The target is the bacterial UPF0235 protein DIU54_10785: MADGIRPVDGGVRIDVRVTPRASRTAVEGVREGRLLVRVTAPPVDRAANDAVVEALADFFDTPRRHVRIVAGEKGRSKTIEITGLSADAAAARIARG

The starting design is a minibinder of 89 residues: HLTPEERRRYLREFEEAFREILRILRGNPRARRKFLRLVREYLRSGDVEDFEENIDVWAYFLSLEDPELAERLEKYVNELPDAADRLSQ

This is the structural model for those sequences.
Amino acid sequence: MADGIRPVDGGVRIDVRVTPRASRTAVEGVREGRLLVRVTAPPVDRAANDAVVEALADFFDTPRRHVRIVAGEKGRSKTIEITGLSADAAAARIARG
Amino acid sequence: HLTPEERRRYLREFEEAFREILRILRGNPRARRKFLRLVREYLRSGDVEDFEENIDVWAYFLSLEDPELAERLEKYVNELPDAADRLSQ
């Protein structure tokens, strides 16, 4: 099982570490059990959280409505749930970079 | 679960980032006072998520007011909450 990626019924949960106000949006791979995500959005008015959801939906090629923050709404460490994506598929996509 | 050696390392990283932020903020006493209040609140509460949010919001508004200063702080504004995060694990 890849660190920070675990199957759930109907999808996958992924632990992420977010950097807001980054110079570019990027999904950078797993470090210390968390997927590193950079977003350009400021950390106000849910903008950073919305940007994280958009970035992950784009990265995993899944509808935005399937991507939800299920823990860590505040702070940089979050758990994301993606319905309709298997843990194996998520891990394979992350490994491709 | 951190070893005593890992805990000492992350405390040093926290202290170093904290010290560098204060040094850079010498020219902006208002921003410096706000920053110190946020750190004091974190040390009182131990609430890492709240600290990270407040530091990120503080840094954002500083970047609107004084973008050059905010750029100089960028490295340490990321290192400080990262050290706090590691200490909480």

The site combines strands and loops and is rich in positive charge. Binder helix 3 lays Asp56 and Tyr60 against a patch formed by the target's Pro20, Arg21, Pro42, Pro43 and Val44. Acidic side chains on helices 3 and 4 pair with the target's Arg17, Arg34, Lys74 and Arg76, while binder Arg86 pairs with target Glu32.

All structures and outcomes here are computed rather than measured, and real binding may differ. Each step mutates the running best, which is at first the starting design.

## Step 1: E53W and P81Y

The E53W, P81Y variant is predicted to bind the target far worse. Before mutation, binder Glu53 in helix 3 rests against target Lys74, and Pro81 in helix 4 only grazes target Arg17 and Arg76. The variant cannot be placed reliably on the target, so its contacts offer no explanation, and neither mutation can be singled out. Both are dropped.

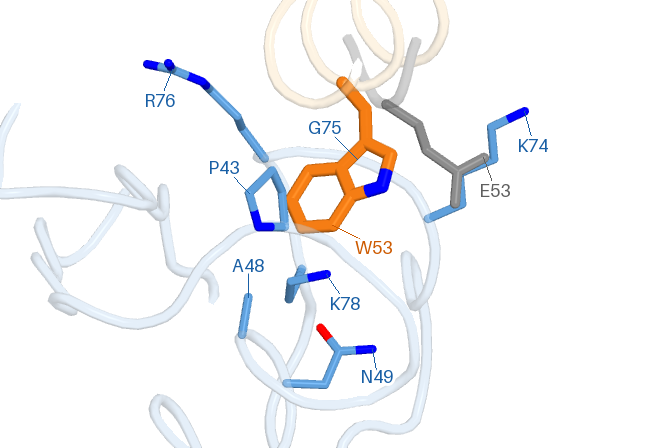
E53W near target Pro43, Lys74, Gly75 and Arg76, with the old side chain in gray, the new one in orange and target residues in blue. Only one of the repeated predictions is pictured each time, with dashes for its possible hydrogen bonds; the text counts only contacts that most of the models share.

## Step 2: N78H and D85E

With N78H and D85E, the binder falls far short of the running best in the prediction. In helix 4, Asn78 hydrogen-bonds to target Arg76, and Asp85 forms salt bridges with target Arg17 and Arg34. Glutamate keeps the charge, but its extra length may fit poorly between the arginines. With no dependable model of the complex, the histidine could equally be responsible. Neither is kept.

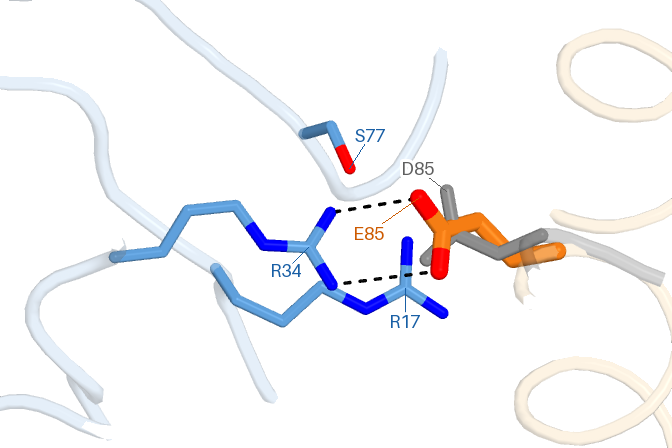
D85E beside target Arg17, Arg34 and Ser77.

## Step 3: F18Y and E53Y

For F18Y with E53Y, the predicted outcome is a gain of affinity. Position 18, in helix 1, makes no lasting target contact before or after. Binder Tyr53 lies against target Lys74 as the glutamate did, and binder Glu49 gains packing and a backbone hydrogen bond with target Gly75. The ring may offer the lysine's long side chain a better surface, although the two mutations are not tested apart. Both enter the running best.

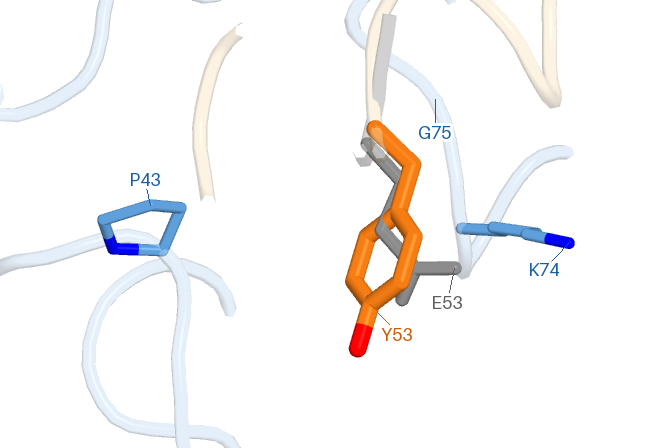
E53Y beside target Pro43, Lys74 and Gly75.

## Step 4: Y53I and Q89E

Y53I and Q89E make predicted binding much weaker. Binder Ile53 still touches target Lys74, but that lysine loses its packing with binder Glu49 and its salt bridge with binder Asp50. At the binder's tip, Glu89 turns a glancing contact with target Arg34 into a salt bridge, and binder Tyr10 gains a hydrogen bond to target Glu32. These additions apparently fail to offset the losses around the lysine, and the pair is discarded.

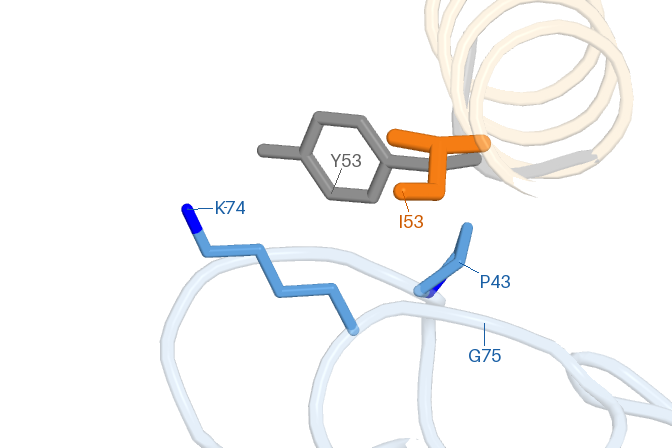
Y53I with target Pro43, Lys74 and Gly75.

## Step 5: Y53V and R86K

Compared with the running best, Y53V and R86K produce looser modelled binding. Binder Val53 keeps contact with target Lys74, yet the salt bridge from binder Asp50 again disappears. This repetition suggests that β-branched side chains at 53 support the neighboring contacts less well than tyrosine. In helix 4, Lys86 also fails to keep the arginine's salt bridge to target Glu32. The running best stands.

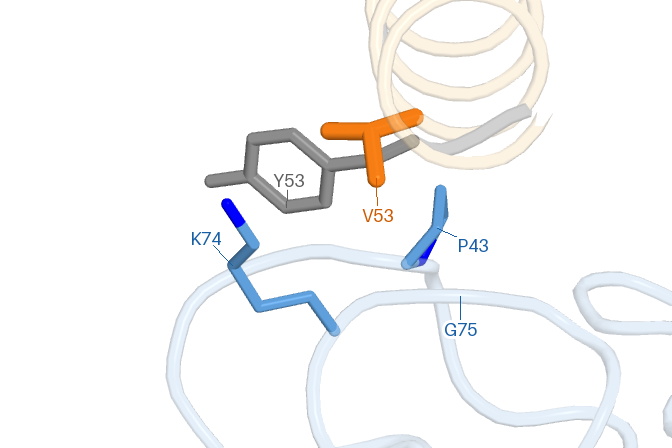
Y53V with target Pro43, Lys74 and Gly75.

## Step 6: A59R and D85S

For the binder carrying A59R and D85S, predicted association is strongly disfavored relative to the running best. No credible complex emerges, so any reason is inferred from the old contacts. Ala59 in helix 3 brushes target Arg21, where another arginine could be repelled, and serine at 85 lacks the charge that pairs with target Arg17 and Arg34. Both mutations are rejected.

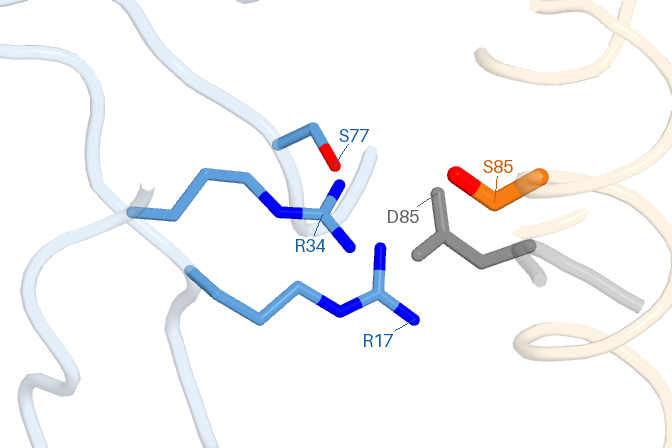
D85S beside target Arg17, Arg34 and Ser77.

## Step 7: F61Y and L80I

The F61Y, L80I variant is expected to bind the target better. In helix 3, Tyr61 only skims target Val44, as the phenylalanine did, and position 80 in helix 4 has no stable target contact with either side chain. The contacts do not explain the gain. Both mutations are carried forward.

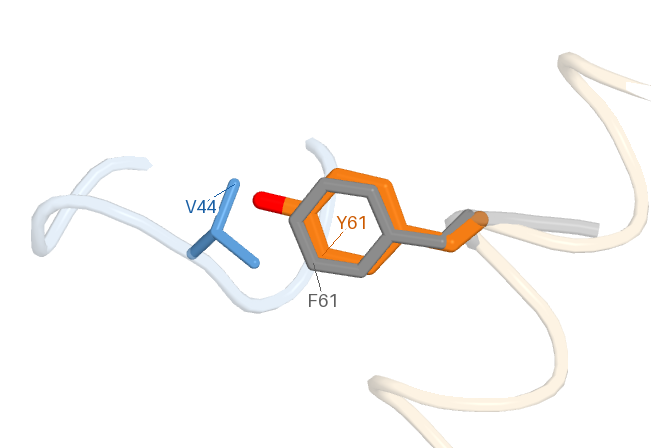
F61Y next to target Val44.

## Step 8: D56S and Y60D

Assessed with D56S and Y60D, the binder is predicted to greatly underperform the running best. Binder Asp56 sits against target Pro20 and Pro43 and pairs with target Arg76, while binder Tyr60 covers target Arg21, Pro42, Pro43 and Val44. The mutations remove that pairing charge and replace a broad ring with a small acid beside largely nonpolar surface. This plausibly explains why no clear binding mode remains, and the pair is dropped.

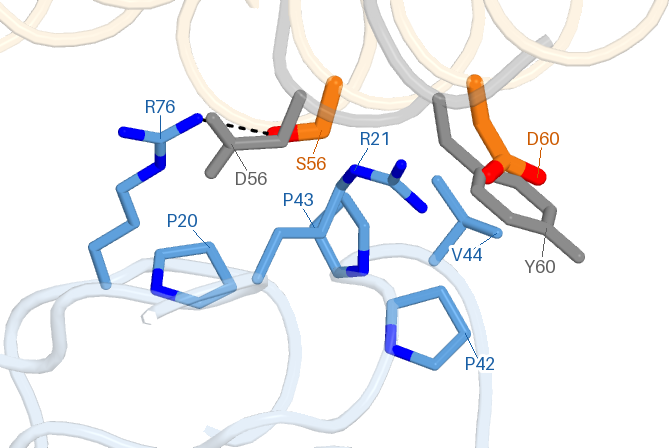
Y60D and D56S among target Pro20, Arg21, Pro42, Pro43, Val44 and Arg76.

## Step 9: D50Y and R86F

For D50Y with R86F, the predicted outcome is a large loss of affinity. Binder Tyr50 gives up the salt bridge to target Lys74 without finding another partner, and binder Glu49 loses its hydrogen bond to the backbone of target Gly75. Binder Phe86 removes a positive charge near target Arg31, but reduces the salt bridge with target Glu32 to simple packing. Losing two ion pairs probably outweighs that relief. Neither mutation is retained.

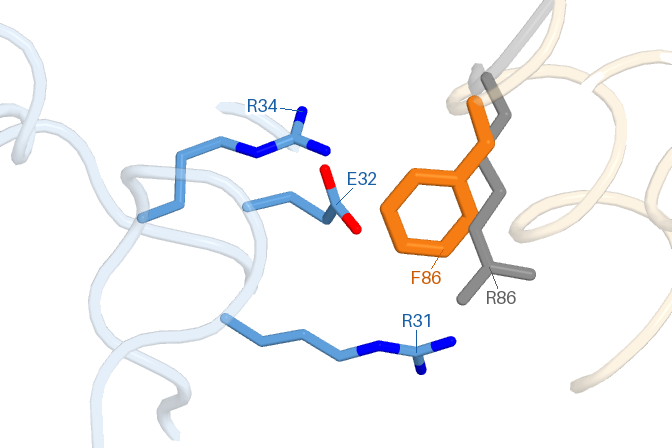
R86F near target Arg31, Glu32 and Arg34.

## Step 10: D56V and N78F

D56V and N78F make computed binding far weaker. Binder Asp56 and Asn78 both engage target Arg76, through a salt bridge and a hydrogen bond respectively, and neither nonpolar side chain can take over these roles. The arginine may be left short of polar partners, though the variant's placement is too uncertain to show it. The running best is unchanged.

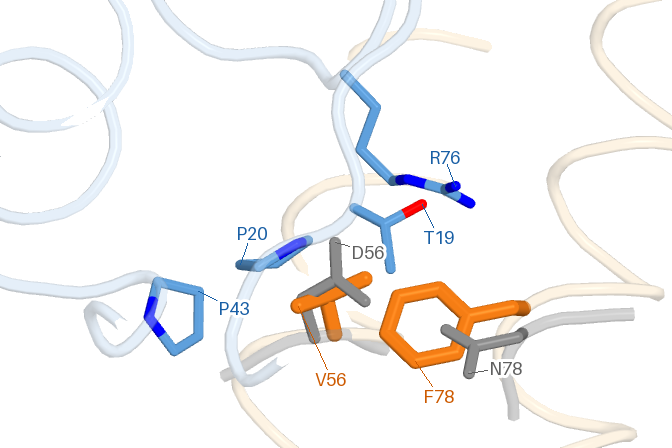
D56V and N78F with target Thr19, Pro20, Pro43 and Arg76.

## Step 11: Y53E and R86P

Against the running best, Y53E and R86P produce much looser predicted binding, with no trustworthy arrangement of the two chains. Y53E takes the ring away from target Lys74, but merely restores a residue with which the starting design docks. Suspicion therefore falls more on binder Pro86, which cannot pair with target Glu32 and, lacking a backbone amide hydrogen, may distort helix 4. Both are set aside.

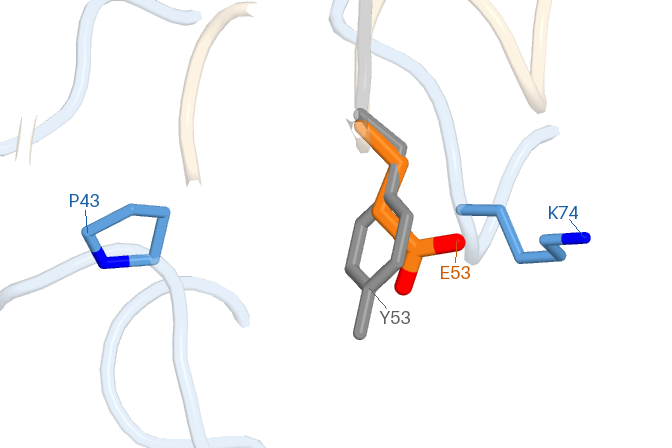
Y53E beside target Pro43 and Lys74.

## Step 12: V57W and D82W

With V57W and D82W in the binder, modelled association is heavily disfavored. Trp57 in helix 3 meets target Val44 as the valine did. In helix 4, Trp82 trades a salt bridge with target Arg17 for packing against target Arg17, Arg31 and Glu32. Binder Arg9 and Tyr10 gain polar contacts with target Glu32, but binder Asp85 lets go of target Arg17, and binder Asp56 leaves target Pro20. The bulky rings seem to displace established contacts, and neither is kept.

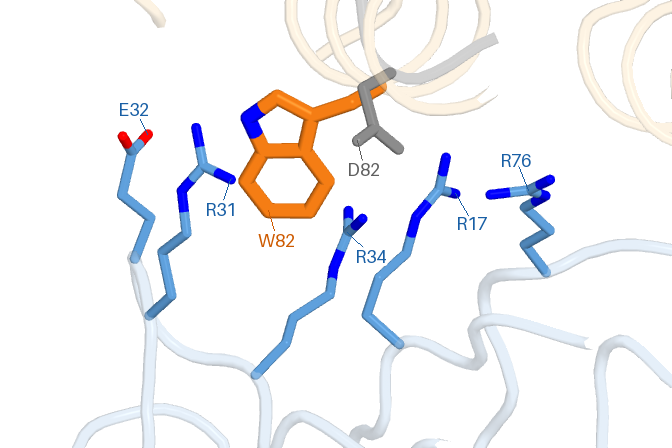
D82W among target Arg17, Arg31, Glu32, Arg34 and Arg76.

## Step 13: E49F and A59L

The E49F, A59L variant binds far worse in the prediction. Glu49 in helix 3 nestles against target Lys74 and Gly75 and hydrogen-bonds to their backbone. A phenyl ring cannot make those bonds, and it hardly reaches the loop. Binder Leu59, like the alanine, only grazes target Arg21, so position 49 is the likelier cause. Although binder Tyr61 packs more closely against target Val44, the variant is discarded.

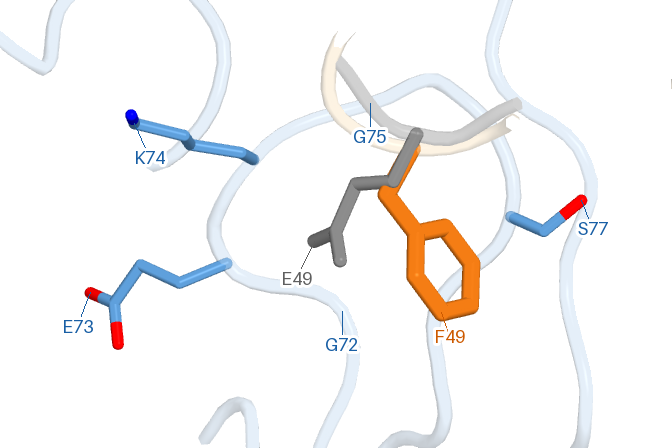
E49F beside target Gly72, Glu73, Lys74, Gly75 and Ser77.

## Step 14: D82I and D85Y

With D82I and D85Y, the binder is expected to trail the running best by a wide margin. Binder Ile82 makes only faint contact with target Arg17 and Arg76, while binder Tyr85 leans on target Arg17 and hydrogen-bonds to target Arg34. The salt bridges of both aspartates are gone, as are the hydrogen bonds from binder Glu49 to the target backbone. Neutral contacts appear to be a poor substitute for this pair of acids, so the aspartates stay.

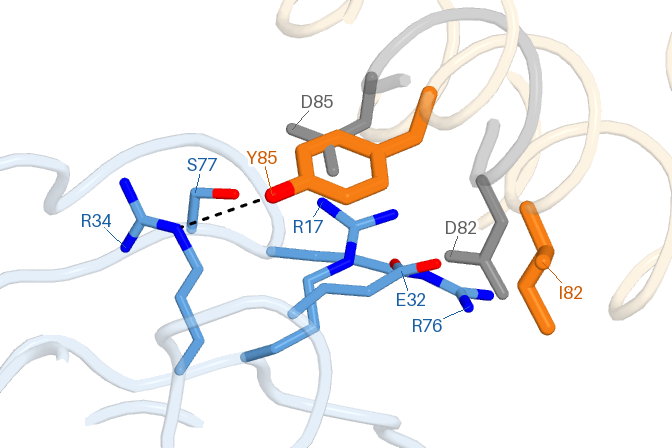
D85Y and D82I with target Arg17, Glu32, Arg34, Arg76 and Ser77.

## Step 15: I55L and P81F

For I55L with P81F, the predicted outcome is higher affinity. Position 55 in helix 3 remains without a steady target contact, but binder Phe81 lies against target Arg76, which the proline scarcely reached. Binder Glu49 gains packing with target Gly72 and shifts a backbone hydrogen bond from target Gly75 to Glu73, while binder Tyr61 settles against target Val44. Binder Asn78 loses its hydrogen bond to target Arg76, and binder Asp82 its salt bridge to target Arg17.

Aromatic packing against the arginine and removal of a proline from helix 4 may outweigh these losses, though Leu55 could contribute too. Since the similar P81Y appears in step 1, the failure there may reflect E53W or the tyrosine's hydroxyl. I55L and P81F join the running best.

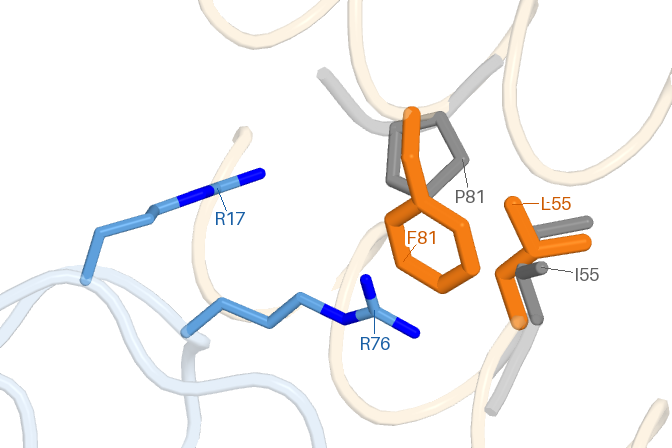
P81F and I55L with target Arg17 and Arg76.

## Step 16: I24E and K34L

I24E and K34L leave predicted binding about the same. These positions, in binder helices 1 and 2, make no persistent target contact before or after mutation, which is consistent with the result. Neither change is adopted.

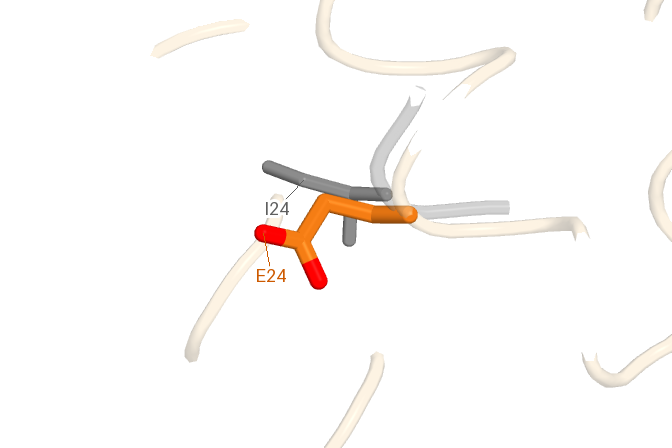
I24E, with no target residue near enough to be drawn.

## Step 17: E49K and D56H

Relative to the running best, E49K and D56H produce far looser computed binding. Binder Glu49 holds the backbone of target Glu73 and Lys74, and binder Asp56 pairs with target Arg76. Reversing one charge and removing the other probably spoils the match to this basic surface, but the new contacts cannot be modelled with confidence. Both mutations are dropped.

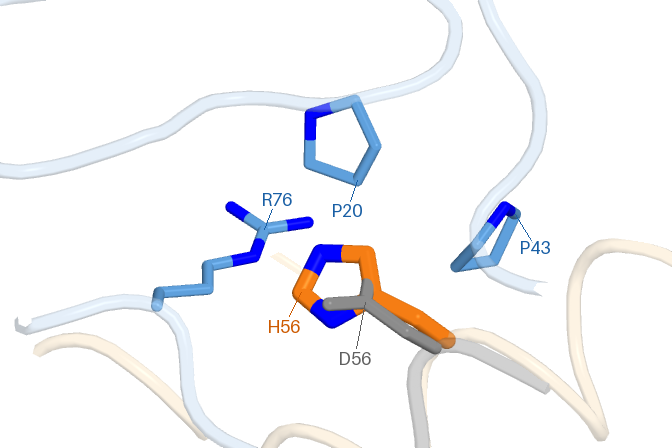
D56H, with the variant laid onto the earlier design's pose, beside target Pro20, Pro43 and Arg76.

## The final design

The best design overall carries F18Y, E53Y, I55L, F61Y, L80I and P81F: HLTPEERRRYLREFEEAYREILRILRGNPRARRKFLRLVREYLRSGDVEDFEYNLDVWAYYLSLEDPELAERLEKYVNEIFDAADRLSQ

Its interface is modelled with confidence, and it is predicted to bind far better than the starting design.

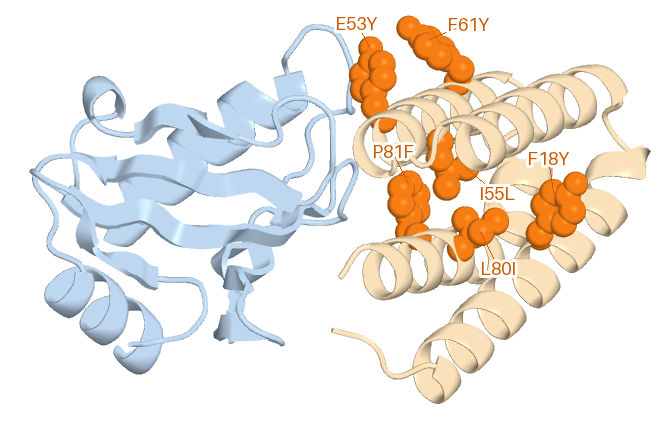
The final complex, with the target in pale blue, the binder in pale orange and side chains that differ from the start as orange spheres.

## What the target wants

The predictions favor an acidic binder face matched to the target's basic residues. On helix 3, Glu49 holds the backbone of target Glu73 and Lys74, and Asp50, Glu52 and Asp56 pair with target Lys74, Arg17 and Arg76 respectively. On helix 4, Asp85 bridges target Arg17 and Arg34, while Arg86 supplies a positive partner for target Glu32.

They also favor aromatic rings among these charges: binder Tyr53 against target Lys74, binder Phe81 against target Arg76, and binder Tyr60 across target Pro42, Pro43 and Val44. Binder Val57 and Tyr61 add packing on that valine, and binder Ser63 hydrogen-bonds to target Arg21.

Because the mutations come in pairs, preferences at single positions remain inferences. Within that limit, the predictions argue against replacing the acids at binder positions 49, 50, 56 and 85, giving up Tyr60 or Arg86, or placing a β-branched residue at 53. They favor adding packing where the central salt bridges survive it.